The target is a cupin type-2 domain-containing protein from Acinetobacter.

Target sequence: MTNQAFQPFKMQAHLIGLHVENFKTTIESIHNKARSQADWIIGLKDFESTQALHGHYWEKHPKGDETLLLLSGKILLSYCDGQFQNIQSVMLQAGEVIVVPQNTWHRLEVHEAGQLMFFTPAQGSKIEKVEGEADV

Starting antibody Fv, with heavy (HC) and light (LC) chains each numbered sequentially: VH: EVQLVESGGGLVQPGGSLRLSCAASGYTFSDYLIHWVRQAPGKGLEWIGGIDPLSDFTIFSPKFKGRFTISADTSKNTAYLQMNSLRAEDTAVYYCARFEKFSENTYWGQGTLVTVSS VL: DIQMTQSPSSLSASVGDRVTITCRASSSDSSIILHWYQQKPGKAPKLLIYSIDDLKSGVPSRFSGSRSGTDFTLTISSLQPEDFATYYCQQYLYDDDPTTFGQGTKVEIK

Modelled complex:
Amino acid sequence: MTNQAFQPFKMQAHLIGLHVENFKTTIESIHNKARSQADWIIGLKDFESTQALHGHYWEKHPKGDETLLLLSGKILLSYCDGQFQNIQSVMLQAGEVIVVPQNTWHRLEVHEAGQLMFFTPAQGSKIEKVEGEADV
Amino acid sequence: EVQLVESGGGLVQPGGSLRLSCAASGYTFSDYLIHWVRQAPGKGLEWIGGIDPLSDFTIFSPKFKGRFTISADTSKNTAYLQMNSLRAEDTAVYYCARFEKFSENTYWGQGTLVTVSS
Amino acid sequence: DIQMTQSPSSLSASVGDRVTITCRASSSDSSIILHWYQQKPGKAPKLLIYSIDDLKSGVPSRFSGSRSGTDFTLTISSLQPEDFATYYCQQYLYDDDPTTFGQGTKVEIK
């Protein structure tokens, strides 16, 4: 959190922190997400598979909405109720943005490799493993 | 083929120092964390710490902070564990490893033995 | 700060037995990611199960993982001679890099 003004950073190693109290921006290590004092973080993920987007987990953000901007590739966004029922899905194409409302269980499945930008509440996320289809 | 190869183990006296190396090949070195794990004879696995070679960000188990340091040289695709002020209880096989949280792609070196003895 | 307690520390079993090994978390945090490893003497650990219940490619289907609350379980449905080894869980939090191993469970022939 020292002097970050006018210093370019690679998004692959960093998160952008947005602070609503003072309208300041921080550049934070991706390794310090768990300790971020920002209200929102912005990150970039390169993905080749559903695993790269943690798509075997449902995720929700009780503290605010999540915005997803797909820079390239193709992703299926699924969302559901608190019992992981009534699943609905939306295909996200390159150049599109979607808002996932706060406290909504959702997951991402990769249909085409690419890059995703996410705008997420910094803390409070919950996850649940998708019930496995064990290939026994 | 992803390979990790440790080297630099050996016999050292108490109070001494030793640097272990982990030579990586078969993948883009700066894309993944490298971790150090040790195992004392007859004991369990103990995570020491790791490094992100892209940013040189290091993480440590609280137990090892201070006496051990981790570094990486991306020009040599090599991570290092510097151990100082060694004690008998530091006798162990030291592994380097590449872990992933969400995939099956996990790689371990063969381990290198460090013996701290008078 | 999540502590993992692995139990039992050792067990004796016969070929064909069902074997259950548990790692218990100090909290019910849903963000825990857990892996299971097998280690034989003189060898590096081998991954069996990742992300709680996903079987690594090439690992026999007699191995399975599960979670109930704070308890993460590795099950071997019918123990085979090659399964006599030491087993470790490895824990992460979803959003953080530090990791820890359980204390290990040695599975021995009865």
């Amino acid at each position: 959190m020292t002097n970050q003004a006018f210093q370019p950073f690679k998004m692959q190693a960093h998160l952008i922190g947005l602070h609503v109290e003072n309208f300041k921006t921080t550049i934070e290590s991706i390794h310090n997400k768990a300790r971020s004092q920002a209200d929102w973080i912005i990150g970039l993920k390169d993905f080749e598979s559903t695993q790269a987007l943690h798509g075997h987990y449902w995720e929700k953000h009780p503290k605010g909405d999540e915005t997803l901007l797909l820079l390239s590739g193709k992703i299926l966004l699924s969302y559901c109720d608190g019992q992981f029922q009534n699943i609905q899905s939306v295909m996200l194409q390159a150049g599109e943005v979607i808002v996932v409302p706060q406290n909504t269980w959702h997951r991402l499945e990769v249909h085409e490799a690419g890059q995703l930008m996410f705008f997420t509440p910094a803390q409070g996320s919950k996850i649940e493993k998708v019930e496995g289809e064990a290939d026994v | 083929e992803v390979q990790l190869v440790e080297s630099g183990g050996g016999l050292v006296q108490p109070g001494g120092s030793l640097r272990l190396s982990c030579a990586a090949s078969g993948y883009t070195f700066s894309d993944y964390l490298i971790h150090w794990v040790r195992q004392a004879p007859g004991k369990g696995l103990e995570w020491i710490g790791g490094i992100d070679p892209l940013s040189d960000f290091t993480i440590f188990s609280p137990k090892f902070k201070g006496r051990f340091t981790i570094s990486a040289d991306t020009s040599k695709n090599t991570a290092y564990l510097q151990m100082n002020s060694l004690r008998a209880e530091d006798t162990a096989v030291y592994y380097c490893a590449r872990f992933e949280k969400f995939s099956e792609n996990t790689y371990w070196g063969q381990g290198t033995l460090v013996t701290v003895s008078s | 700060d999540i502590q993992m307690t692995q139990s039992p520390s050792s067990l004796s079993a016969s070929v064909g037995d069902r074997v259950t090994i548990t790692c218990r978390a100090s909290s019910s945090d849903s963000s825990i990611i857990l892996h299971w490893y097998q280690q034989k003497p003189g060898k590096a650990p081998k991954l069996l199960i990742y992300s709680i219940d996903d079987l690594k490619s090439g690992v026999p289907s007699r191995f399975s993982g599960s979670r109930s609350g704070t308890d993460f379980t590795l099950t071997i449905s019918s123990l085979q001679p090659e399964d006599f080894a030491t087993y470790y869980c490895q824990q992460y939090l979803y959003d953080d890099d530090p990791t820890t191993f359980g204390q290990g469970t040695k599975v021995e022939i009865k």

Every structure here, and every rise, fall or lack of change in binding, is a computational estimate rather than a measurement.

The HC D52L variant is predicted to bind the target far worse than the starting design, our first baseline. In CDR-H2, D52 both rests against target H31 and hydrogen-bonds to it. Leucine keeps the packing but has no polar group to offer the histidine, so the missing hydrogen bond is the likely cost. Aspartate stays.

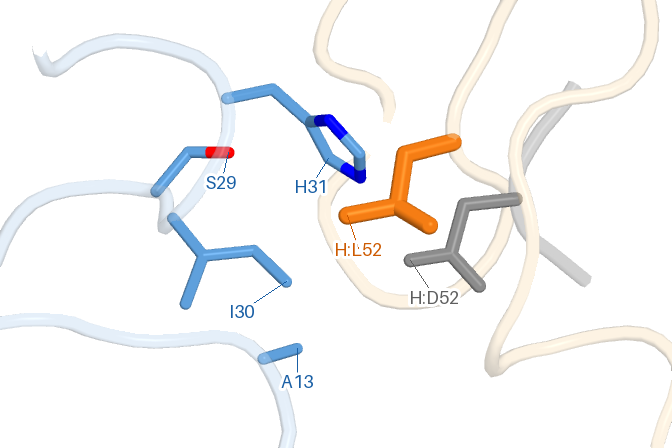
HC D52L near target A13, S29, I30 and H31, with the old side chain gray, the new one orange and target residues blue. Throughout, dashed lines are the polar contacts of just the one model drawn; only those that persist from model to model count as bonds in the text.

The HC F57H + LC S30T mutations leave predicted affinity about unchanged. In CDR-H2, histidine keeps the phenylalanine's contact with target H31 but loses N32. In CDR-L1, threonine gives up the serine's hydrogen bond to the backbone of target I127 and only grazes I127 and E128. These contacts appear dispensable in this setting, but with nothing gained, neither mutation is kept.

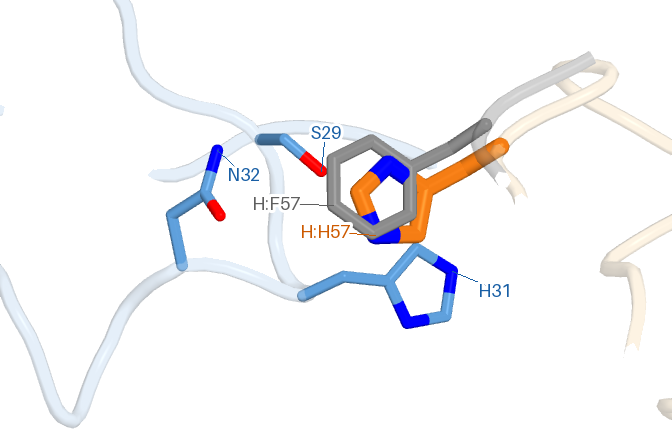
HC F57H beside target S29, H31 and N32.

With HC S55H + LC S51E, predicted binding goes up. The CDR-H2 histidine settles against target A13, which serine hardly reached, while neighboring HC L54 loses that contact. In CDR-L2, glutamate keeps the backbone hydrogen bond to target K129 and is long enough to add hydrogen bonds to H56 and Y57. LC D96 also gains contacts along target N32 to A34. This comparison cannot divide the credit, and both mutations enter the baseline.

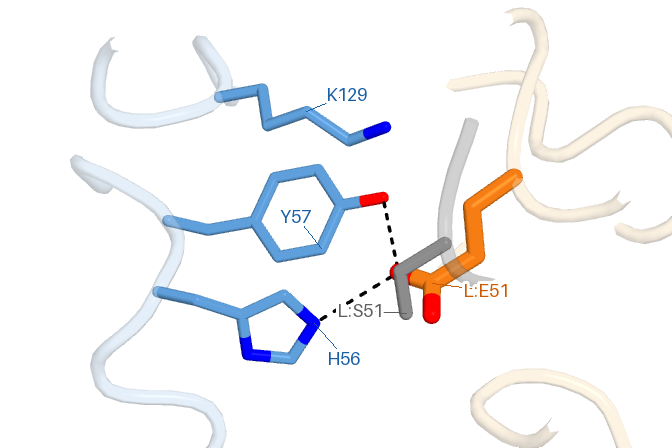
LC S51E with target H56, Y57 and K129.

It seems that LC E51K + Y94H, placed in this baseline, is highly unfavorable to predicted binding. No reliable pose emerges, so we can only consider what is removed. E51 hydrogen-bonds to target H56 and Y57, while Y94 in CDR-L3 lies against target H54, Y57, E59 and I127 and hydrogen-bonds to E59. Reversing a charge near target K129 could hurt, as could shrinking so well-connected a ring. Both mutations are discarded.

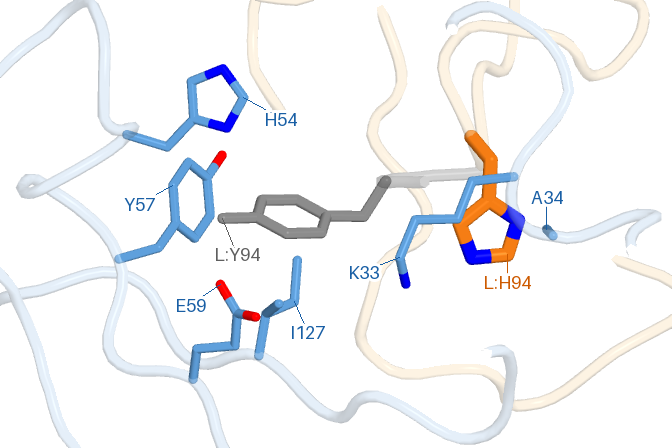
LC Y94H, laid onto the earlier design's pose, with target K33, A34, H54, Y57, E59 and I127.

The HC D52E + LC I33V variant probably binds much more weakly. Glutamate keeps the charge, but its hydrogen bond goes to target S29 instead of H31. The smaller valine in CDR-L1 nearly loses touch with target Y57. The pose shifts too, moving HC H55 from target A13 to H14 and S29. Even conservative substitutions can apparently upset the fit, although either could be responsible here. The baseline stands.

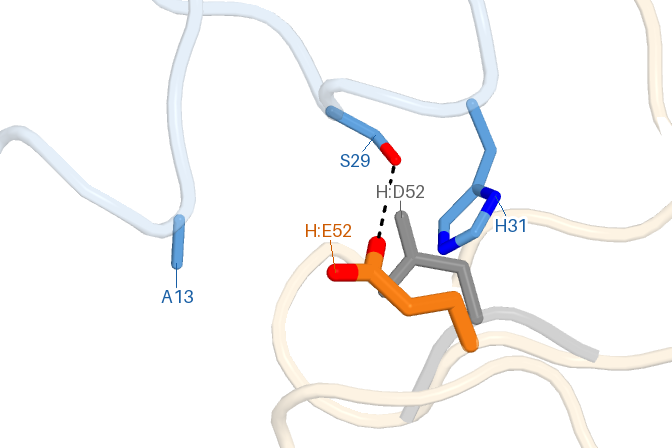
HC D52E with target A13, S29 and H31, the old binder laid onto the new pose.

The LC D53W mutation compromises predicted affinity. This CDR-L2 aspartate forms a salt bridge with target K129, whereas tryptophan merely leans on the lysine. A large ring can cover a lysine's hydrocarbon stem, but that seems a poor exchange for pairing with its charge. D53 is retained.

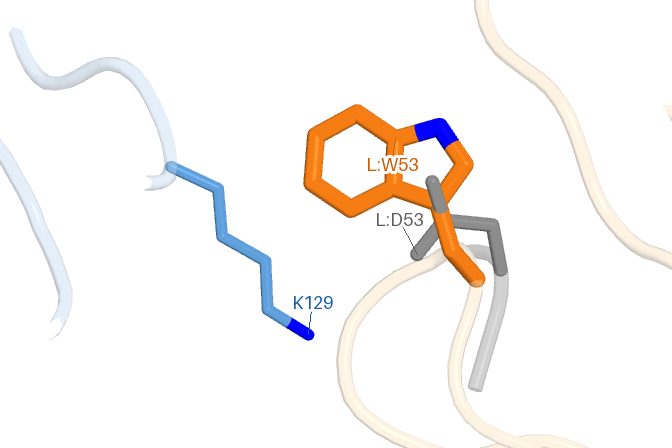
LC D53W next to target K129.

With LC P98A, computed binding stays put. The CDR-L3 proline sits against target R35, which alanine only brushes. Nearby, LC D96 loses its hydrogen bonds to the backbone of target K33 and A34, while LC D95 gains a backbone-to-backbone bond with A34. The loop may simply be trading one arrangement for a comparable one. The baseline keeps proline.

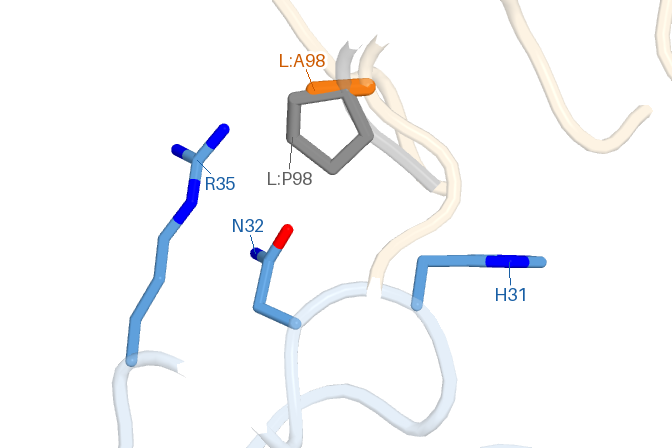
LC P98A alongside target H31, N32 and R35.

In the model, LC S30N + S31T is favorable to binding. S30 has no stable target contact in the current baseline, but asparagine reaches target K126 and hydrogen-bonds to the backbone of I127. Threonine keeps position 31 against I127, though the serine's bond to the backbone of target S125 disappears. Elsewhere, LC L93 gains contact with target A34, and HC F102 loses a backbone bond to Q51. An amide suits the exposed backbone of a strand, which may explain the improvement. The pair is carried forward.

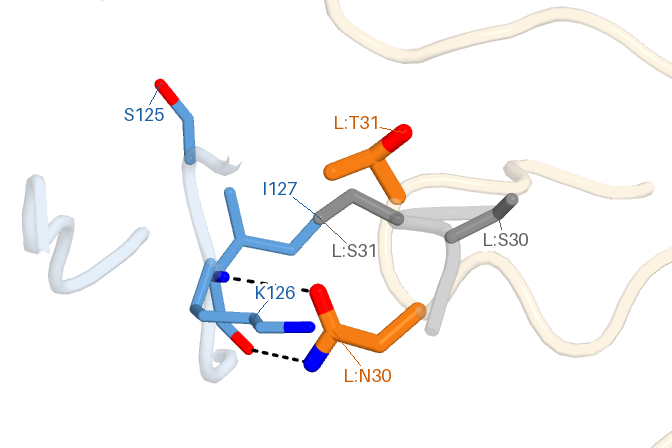
LC S30N + S31T with target S125, K126 and I127.

The LC E51S variant is expected to bind worse. Restoring serine preserves the backbone bond to target K129 but removes the hydrogen bonds to H56 and Y57 and the packing on Y57. HC F102 also loses contact with target H56. Because this reversion is made alone, it shows that glutamate contributes in its own right, probably through its reach and its hydrogen-bond acceptors. E51 remains.

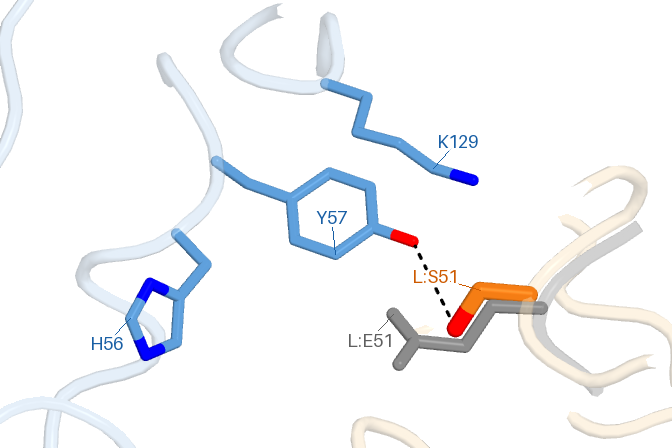
LC E51S with target H56, Y57 and K129.

The HC H55Y + F102Y mutations reduce predicted affinity. Y55 keeps the histidine's contacts with target Q12 and A13 and adds I30. In CDR-H3, Y102 still meets target H54 and Y57, loses H56 and gains a backbone hydrogen bond to Q51. The contacts do not readily explain the decline, a reminder that touching more residues need not mean fitting better. Neither tyrosine is adopted.

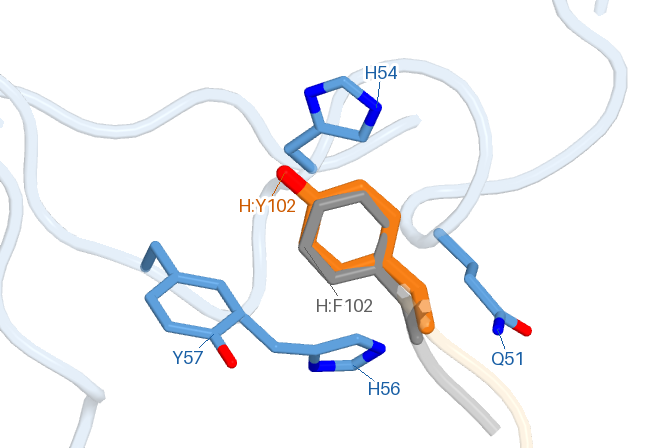
HC F102Y among target Q51, H54, H56 and Y57.

With HC F57N + LC D97F, predicted binding drops sharply. F57 now spans target A13, H14 and H31, whereas asparagine keeps only H31 and adds a hydrogen bond to S29. In CDR-L3, phenylalanine preserves the packing and backbone bond to target H31 but loses the aspartate's side-chain hydrogen bond. That echoes HC D52L and suggests H31 favors polar partners, though the lost aromatic surface at HC 57 may matter as well. Both are rejected.

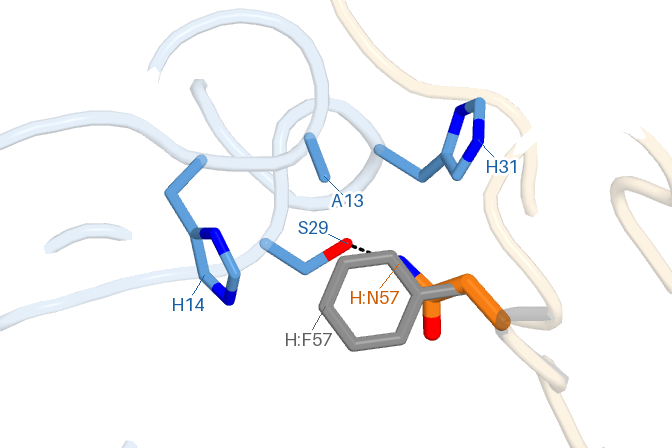
HC F57N with target A13, H14, S29 and H31.

It seems that LC N30S + E51S is strongly unfavorable to modelled binding. S51 again loses the hydrogen bonds to target H56 and Y57. S30 only skims target S125 to I127, without the asparagine's packing on K126 or its bond to the I127 backbone. The decline exceeds that of E51S alone on the same baseline, which suggests N30 makes a contribution of its own. The baseline is unchanged.

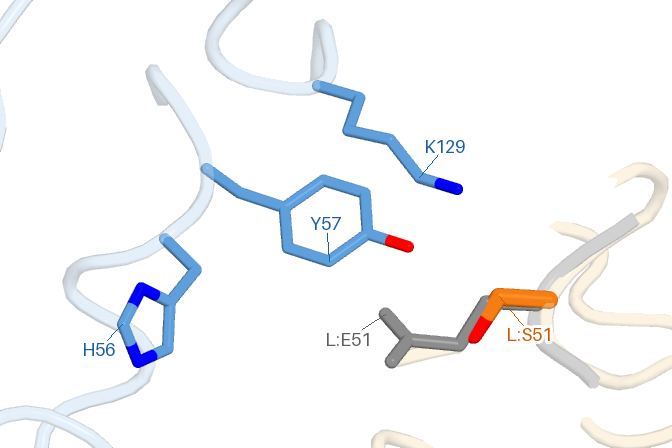
LC E51S, one of the two mutations, beside target H56, Y57 and K129.

The LC E51H + D96E variant probably binds far less well. Histidine still hydrogen-bonds to target Y57, but not to H56, and the backbone bond to K129 goes. In CDR-L3, E96 retains the salt bridge with target R35 but exchanges hydrogen bonds to the K33 and A34 backbone for one to the R35 backbone. LC I33, LC L93 and HC F102 each lose a contact too. Keeping that salt bridge is not enough, and neither mutation is taken up.

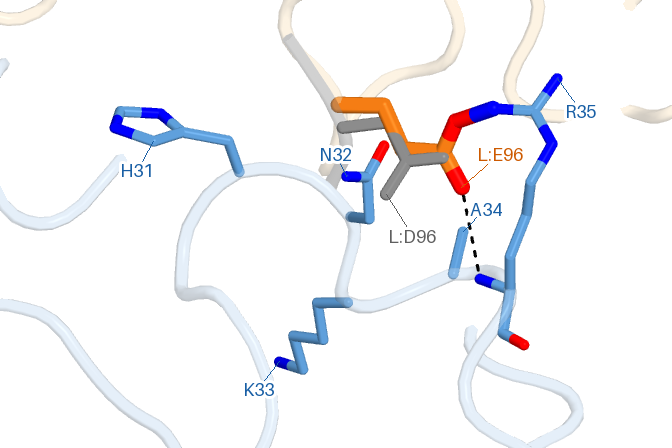
LC D96E with target H31, N32, K33, A34 and R35.

The HC F102L mutation boosts predicted affinity. Leucine keeps the phenylalanine's packing against target H54 and Y57 and gives up H56, so the contacts alone do not account for the gain. A smaller, more flexible hydrophobic side chain may sit more comfortably against these rings. L102 joins the baseline.

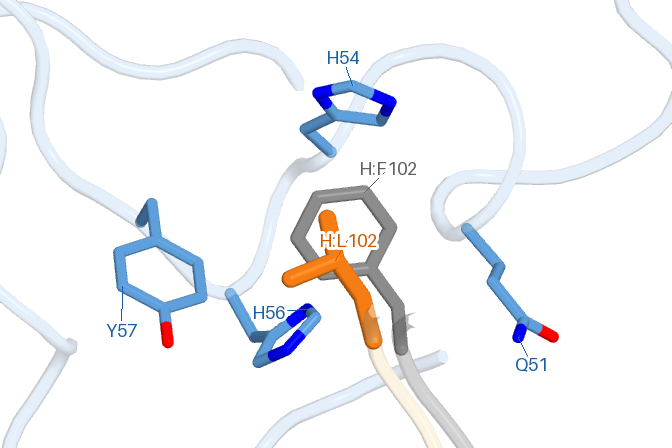
HC F102L among target Q51, H54, H56 and Y57.

With HC F57T + LC D96K, computed binding falls steeply. Threonine loses the ring's contacts with target A13, H14 and H31 and barely reaches R35. Lysine loses the aspartate's backbone hydrogen bonds and salt bridge, only grazing target A34. The pose shifts, LC D97 pairs with target R35, and HC D52 loses its bond to H31. Charge repulsion near R35 and lost packing are both plausible causes. The baseline holds.

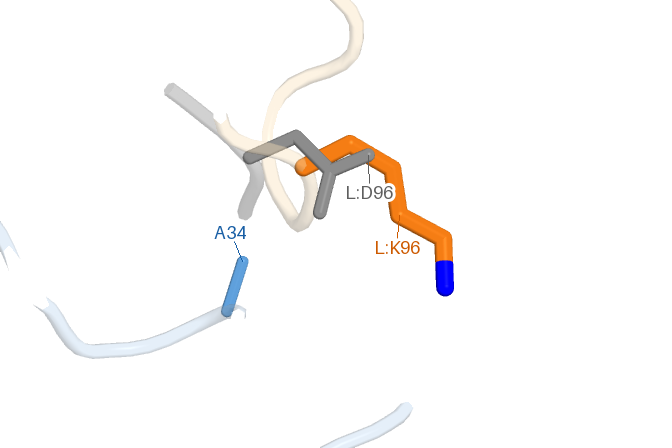
LC D96K with target A34, the old binder laid onto the new pose.

Placed in the baseline, HC L102W + LC D96P appears very unfavorable to predicted binding. Tryptophan touches the same target residues as leucine, H54 and Y57. Proline lies along target N32 to A34 but can make neither the aspartate's hydrogen bonds nor its salt bridge with R35. LC N30 also loses its hold on target K126 and I127, and LC E51 its bond to H56. Lost polar contacts and added bulk could each contribute, and neither mutation is kept.

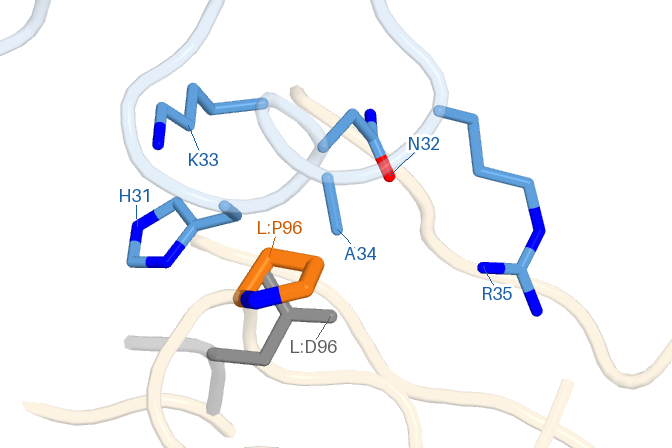
LC D96P with target H31, N32, K33, A34 and R35.

The best design overall carries HC S55H + F102L and LC S30N + S31T + S51E. It is predicted to bind far better than the start, with a confidently modelled interface.

Final sequence: VH: EVQLVESGGGLVQPGGSLRLSCAASGYTFSDYLIHWVRQAPGKGLEWIGGIDPLHDFTIFSPKFKGRFTISADTSKNTAYLQMNSLRAEDTAVYYCARFEKLSENTYWGQGTLVTVSS VL: DIQMTQSPSSLSASVGDRVTITCRASSSDNTIILHWYQQKPGKAPKLLIYEIDDLKSGVPSRFSGSRSGTDFTLTISSLQPEDFATYYCQQYLYDDDPTTFGQGTKVEIK

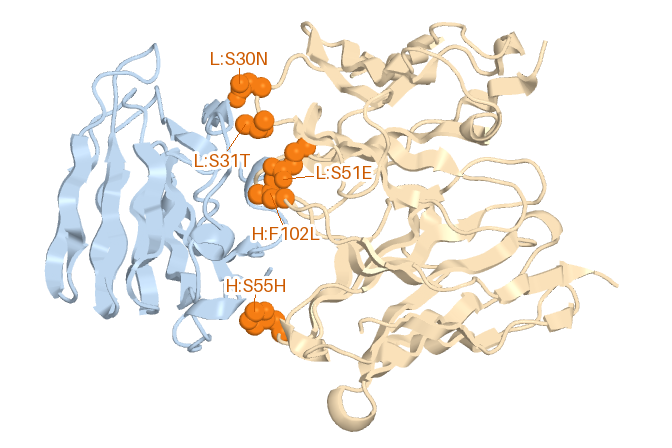
The final complex, with the target pale blue, the binder pale orange and side chains that differ from the start as orange spheres.

Against this target, the predictions favor short acidic side chains around the stretch from H31 to R35. HC D52 and LC D97 hydrogen-bond to target H31, while LC D95 and D96 pair with K33 and R35. The evidence is most direct for HC D52. Every replacement of LC D96 fares badly, but always alongside another mutation. Next to this stretch, rings at HC 55 and 57 cover target A13, and HC F57 also meets H14 and H31.

Around target H54, H56 and Y57, the predictions favor glutamate at LC 51 for hydrogen bonding and leucine over phenylalanine at HC 102. LC I33 adds packing on target Y57, and LC Y94 links this patch to target E59 and I127, though neither is tested alone. Along target K126 to K129, the preferred partners are asparagine at LC 30 for the exposed backbone and acids for the lysine at 129, supplied by LC D53 and D54.

The computed results argue against replacing the hydrogen-bonding or salt-bridging acids with hydrophobic residues, and against shortening LC E51. More tentatively, since these mutations come in pairs, avoid positive charges at LC 51 and 96, lengthening the aspartates at HC 52 and LC 96, small polar residues at HC 57, and larger rings at HC 102.